Designing a minibinder against bleomycin resistance protein

A phenylalanine in a loop of bleomycin resistance protein is the landmark of our site. Around it lie hydrophobic side chains, an aspartate, and strands carrying both kinds of charge.

Here is the target: MDEYAVPVLPSRDLDETREFYARLGFEPPVPAFDGYLILRRGTVELHFRYAPETDPFTTASSCYLQVRDADALHRTWAAVGVPTEEATGSRLLPPVGTPYRMREFALVDRSGNLLRIGSPRPDDSSKKPGHADDRADSFPFDRDTVEGGETP

And here is the starting binder, 94 residues long: GPPLSPEEKRAYIREVQETGARILARGRELLGDDPEGQALIRMFERSVSNYVRYMRNAKNDETFRELLRVARFMLDMFAEQFEELAARKAAERQ

Every structure and every effect on binding here is computed, with nothing measured at the bench.

That phenylalanine is the target's F33. Binder helix 2 lies along its loop, from P31 to D34, while helix 3 covers both the loop and the neighboring strands. We compare each mutant with the baseline, the best design so far, from which it is made.

We begin with R69Q, and predicted binding is reduced. In helix 3, R69 sits near the target's R40, so removing a positive charge might look helpful. Yet the mutant cannot be placed reliably on the target, and the contacts leave the loss unexplained.

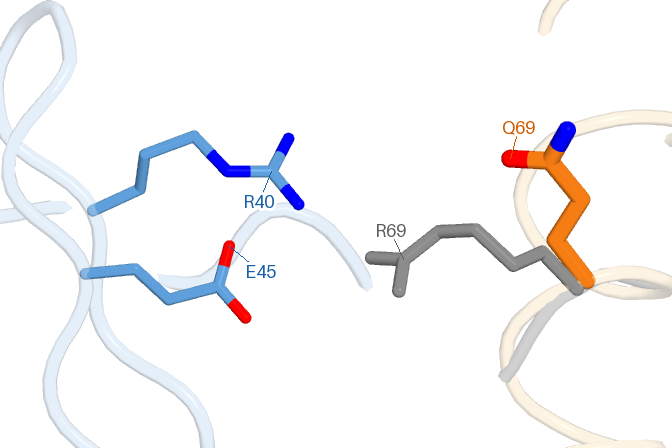
R69Q is shown near target R40 and E45, with the old side chain gray, the new one orange and target residues blue. Dashes in these pictures mark polar contacts in a single prediction; the text follows the consensus of the predictions, so the two can differ.

With L31F+R69Y+M77W, predicted binding is greatly improved, and this becomes the baseline. In helix 3, W77 keeps methionine's contacts with target F33 and Y36 and extends to G35 and R49, while Y69 hydrogen-bonds to target E45. Position 31, in helix 1, has no lasting target contact before or after. The broad tryptophan ring plausibly helps, but the swaps arrive together and we cannot divide the credit.

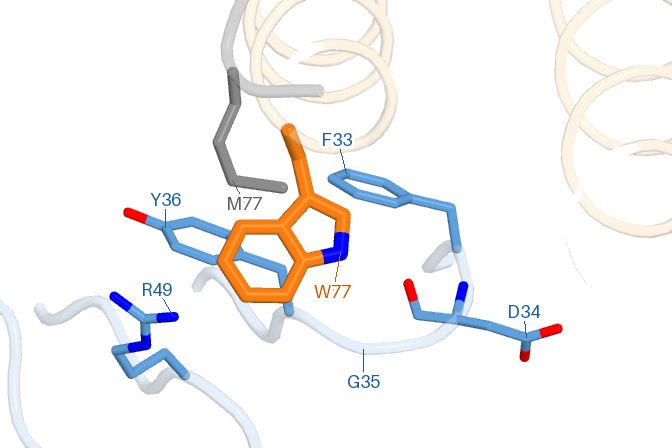
M77W is shown with target F33, G35, Y36 and R49.

S47N+W77F ranks higher, and both swaps are carried forward. In helix 2, S47 only grazes target F33, whereas N47 rests against it and hydrogen-bonds to D34. F77 gives up target R49, which now forms salt bridges with binder E80 and E84. Asparagine's longer reach may suit the loop.

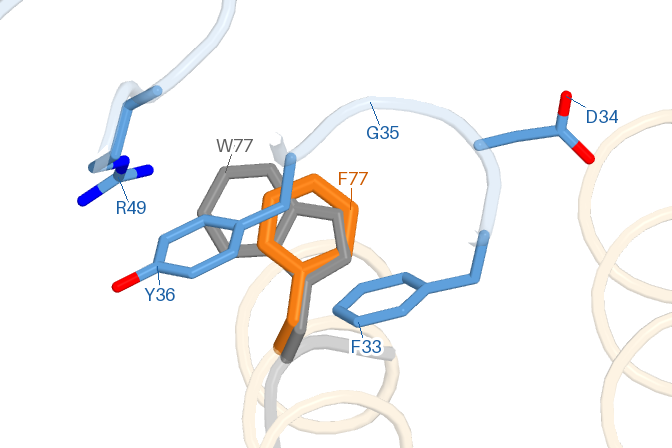
W77F is shown with target F33, G35, Y36 and R49.

R46N+Y69W is a far poorer predicted binder. Helix 2 loses the salt bridge from R46 to target D34, and position 69 trades its hydrogen bond to target E45 for a glancing contact with I38. Two acidic target residues each lose a partner, which probably contributes.

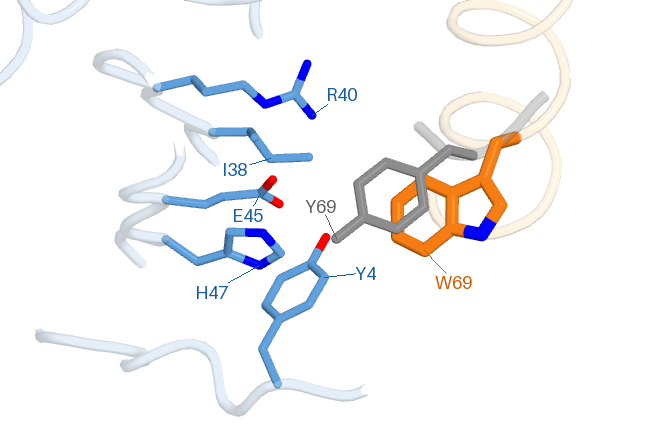
Y69W is shown with target I38, R40 and E45.

L67M+Y69L+V70T, all in helix 3, is predicted to weaken binding. M67 adds target P31 to its contact with V30, but L69 cannot hydrogen-bond to E45, and the more polar T70 loses valine's contact with I38. The losses seem to outweigh the gain.

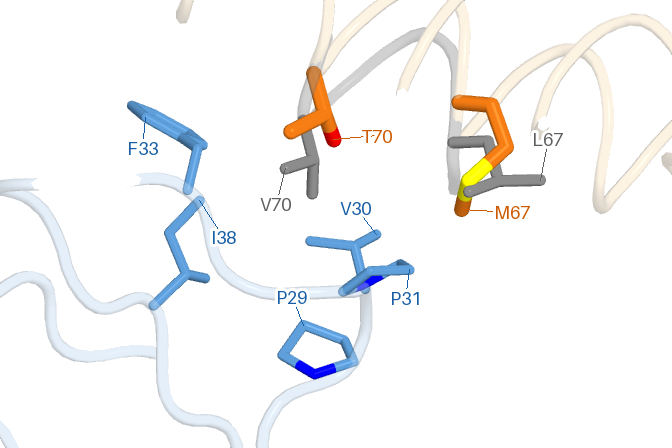
V70T and L67M are shown with target V30, P31, F33 and I38.

M43I+Y51G+E66R ranks far lower. In helix 2, glycine removes the ring that lies against target F33 and the hydroxyl that bonds to the P31 backbone, and I43 nearly loses D34. In helix 3, E66's salt bridge to target R40 becomes a meeting of like charges, although R66 does pair with E45. The binder shifts, and its N47 and Y69 lose hydrogen bonds too.

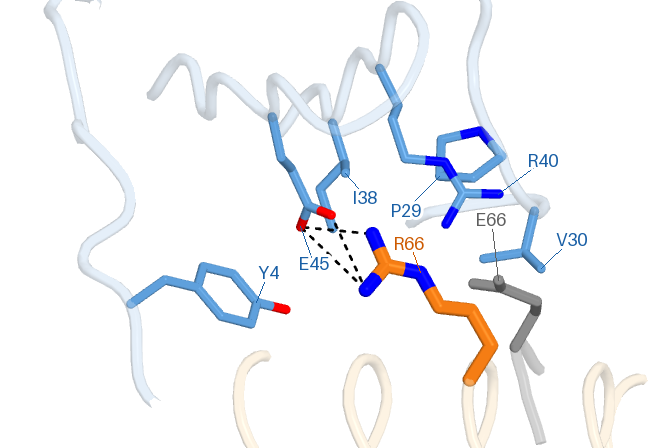
E66R is shown with target V30, R40 and E45.

Y69R improves predicted binding and joins the baseline. The restored arginine is again near target R40, but it replaces tyrosine's hydrogen bond to E45 with a salt bridge. That attraction apparently outweighs both the repulsion and the loss of the bridges from binder E80 and E84 to target R49. So a swap made within a successful group can still be worth undoing.

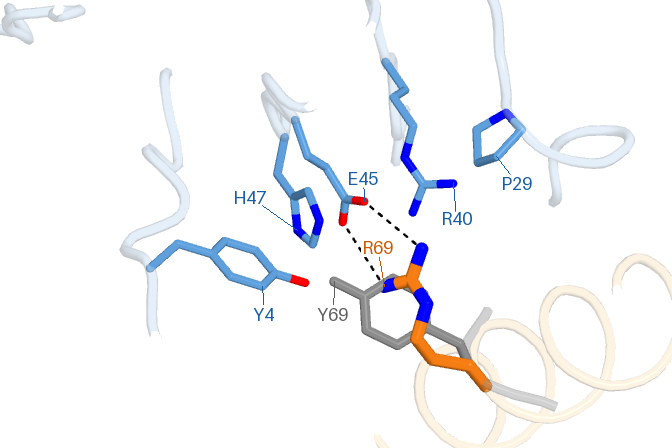
Y69R is shown with target R40 and E45.

F73I+F77W gives a better predicted binder, and we keep both swaps. In helix 3, I73 holds on to target F33 and Y36 and adds I38. W77 regains target R49 and hydrogen-bonds to the D34 backbone, using a ring NH that phenylalanine lacks. Either change, or both, could account for the gain.

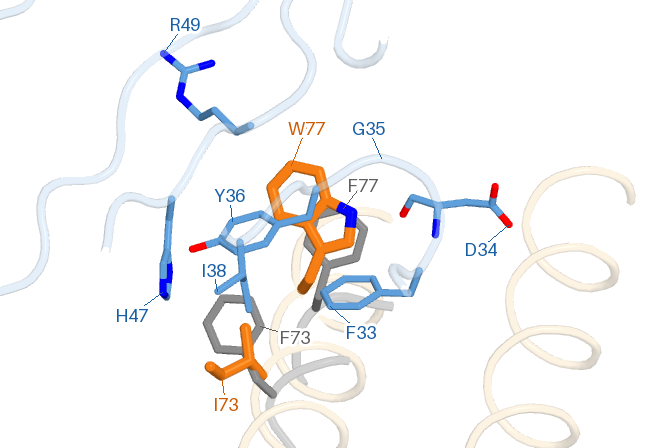
F77W and F73I are shown with target F33, D34, Y36, I38 and R49.

For N47D+V70T+F78Y, predicted binding is sharply reduced. In the baseline, N47 hydrogen-bonds to target D34, V70 nestles among V30, F33 and I38, and F78 in helix 3 just brushes the loop. No trustworthy arrangement emerges for the mutant, so repulsion between binder D47 and target D34 is only a reasonable guess.

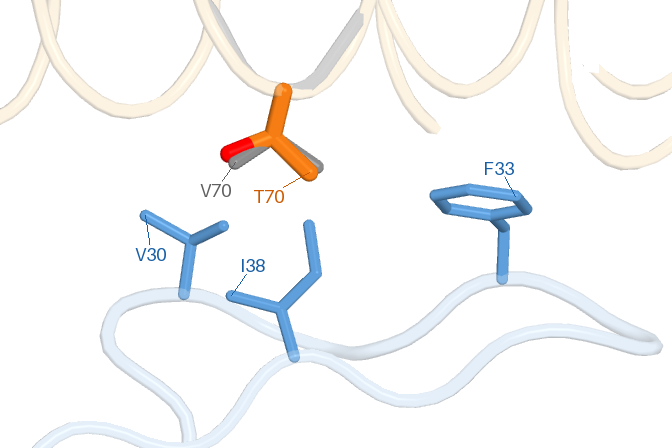
V70T is laid onto the earlier design's pose, beside target V30, F33 and I38.

E66W+R69K+W77L ranks much lower. These swaps replace the salt-bridge partners of target R40 and E45, along with the ring that spans F33 to Y36. Lysine keeps its position's charge, but where this mutant sits is too uncertain to tell which contacts survive.

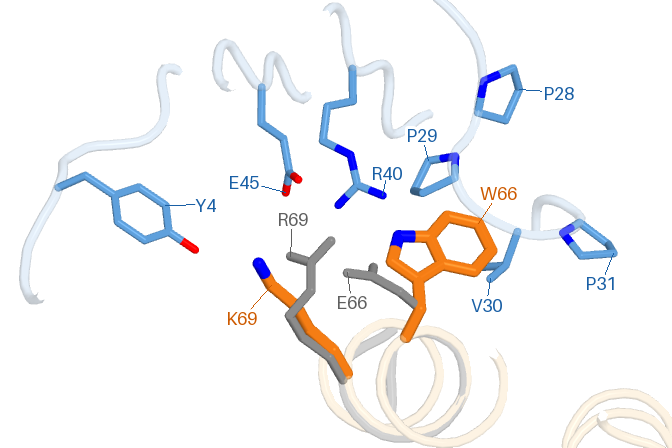
E66W and R69K are laid onto the earlier design's pose, beside target V30, R40 and E45.

Y51H+E66K reduces predicted binding. The shorter H51 loses target F33 and the hydrogen bond to the P31 backbone. K66 reverses the charge that pairs with target R40 and only skims P29 and V30. Both losses may matter.

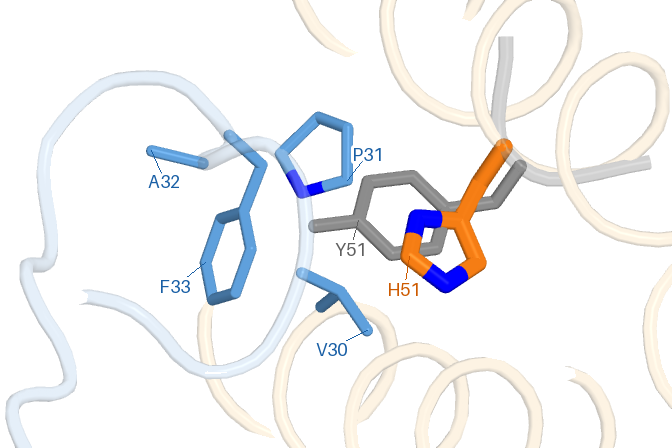
Y51H is shown with target P31 and F33.

N47T+Y51W+V70W is predicted to weaken binding greatly. T47 loses the hydrogen bonds to target D34, and W51 keeps F33 but loses the bond to P31. W70 leaves target V30 and F33 and reaches P29, R40 and E45, while binder L67, I73 and W77 give up contacts. New contacts do form, but the added bulk seems to disturb the fit.

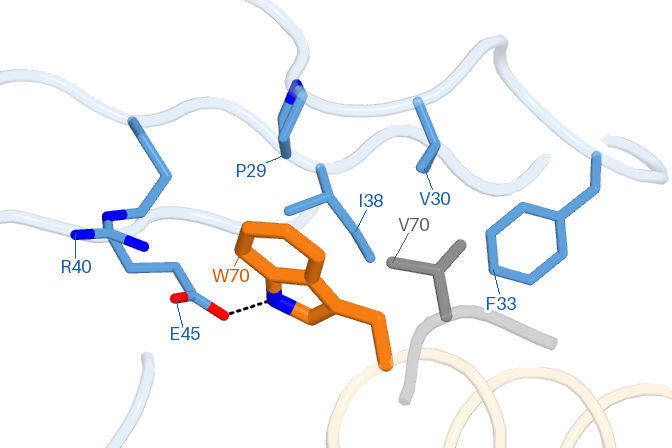
V70W is shown with target V30, F33, I38, R40 and E45.

W77M ranks lower. Methionine still meets target F33 and Y36, but G35, R49 and the hydrogen bond to the D34 backbone are gone. This swap isolates position 77, and it suggests that tryptophan's breadth, its hydrogen bond, or both are useful here.

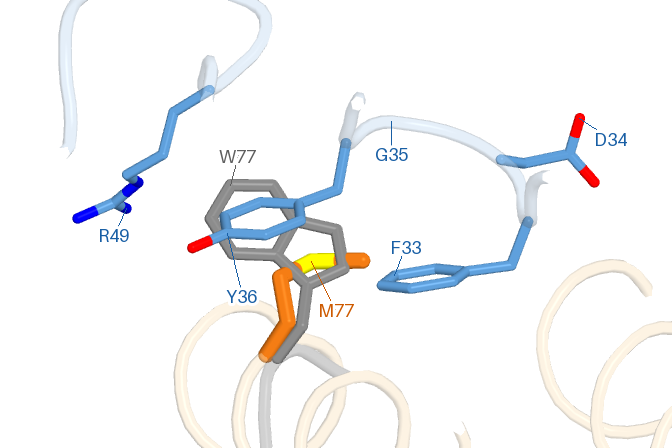
W77M is shown with target F33, D34, G35, Y36 and R49.

Y51W+L67R+W77Y makes a much poorer predicted binder. W51 again lacks the bond to the target's P31 backbone, and the charged R67 abandons V30. Y77 finds a backbone hydrogen bond at target G35 in place of D34, but loses R49. The cost may be spread over all three.

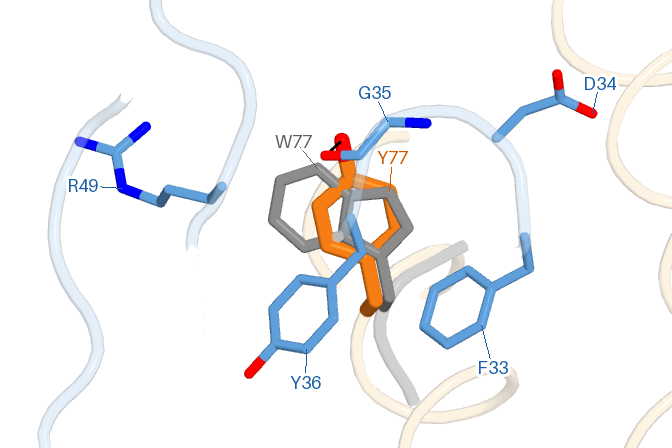
W77Y is shown with target F33, D34, G35, Y36 and R49.

With Y54L+M74L+W77F, predicted binding is essentially unchanged, and the baseline stays. L54 in helix 2 still meets target P31, and L74 in helix 3 still meets F33. F77 loses the hydrogen bond but covers the same residues as tryptophan, while binder Y51 and F78 gain contacts with target V30 and F33, respectively. Preserved hydrophobic coverage may explain the tie, though opposing effects could also cancel.

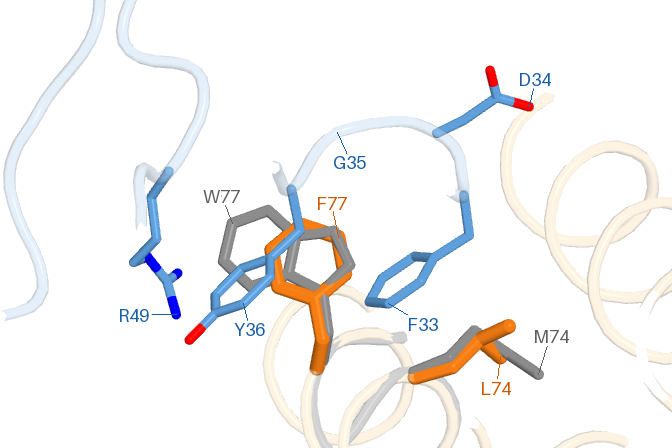
W77F and M74L are shown with target F33, G35, Y36 and R49.

Y51M+E66N+I73H ranks far below the baseline. It removes the hydroxyl that bonds to target P31 and the charge that pairs with R40, and makes the side chain facing F33, Y36 and I38 more polar. Any of these could hurt, but the modelled complex is too uncertain to show the new contacts.

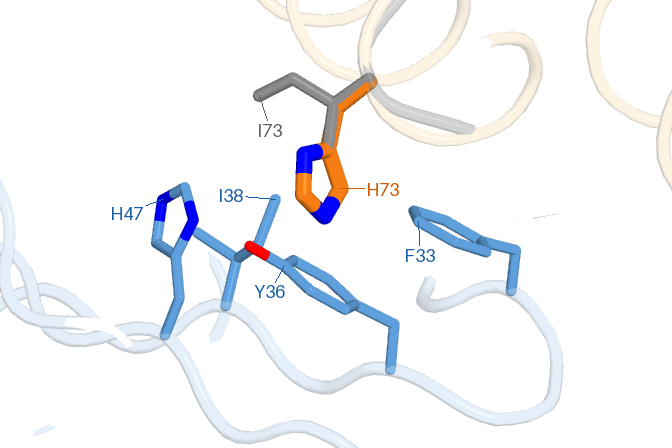
I73H is laid onto the earlier design's pose, beside target F33, Y36 and I38.

M43Q+N47K+L67Y greatly reduces predicted binding. Y67 keeps target V30 and K47 keeps F33, but asparagine's hydrogen bonds to D34 vanish, and Q43 hardly reaches that aspartate. A positive charge nearby is apparently no substitute for well-placed hydrogen bonds.

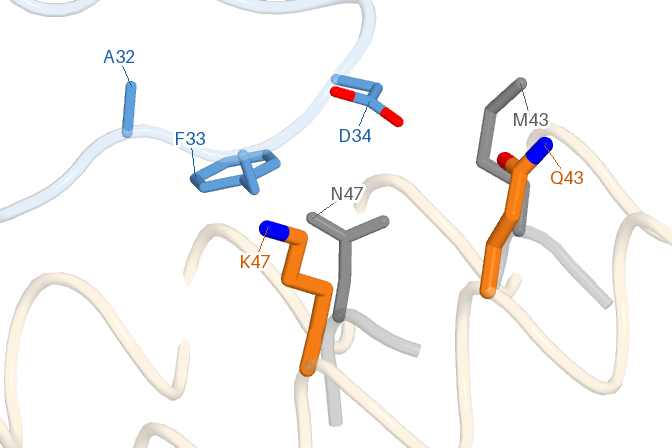
N47K and M43Q are shown with target F33 and D34.

The best design overall is therefore the starting binder with L31F+S47N+F73I+M77W. It ranks far higher than the start, and its interface is predicted with confidence.

Here is its sequence: GPPLSPEEKRAYIREVQETGARILARGRELFGDDPEGQALIRMFERNVSNYVRYMRNAKNDETFRELLRVARIMLDWFAEQFEELAARKAAERQ

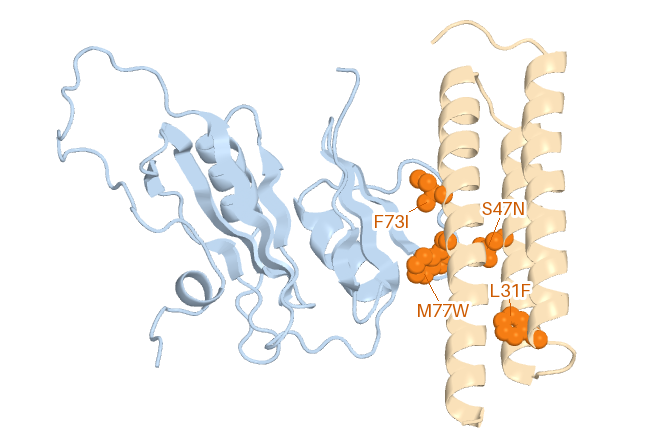
The whole final complex is shown with the target pale blue, the binder pale orange and side chains that differ from the start as orange spheres.

So what does this target want? The predictions favor hydrophobic cover around its F33, V30 and I38, supplied by binder L67, V70, I73 and M74, with a broad aromatic ring at 77. Tryptophan outranks methionine there in a direct comparison, while phenylalanine is tolerated alongside leucines at 54 and 74.

Around that core, they favor matched polar partners: binder Y51 for the target's P31 backbone, R46 and N47 for its D34 with M43 alongside, E66 for its R40, and R69 for its E45.

They disfavor glutamine or tyrosine in place of binder R69. The remaining warnings come from combined swaps and are less certain: avoid replacing Y51, removing the negative charge at 66, putting a polar or bulky side chain at 70, or stripping the target's D34 of its partners.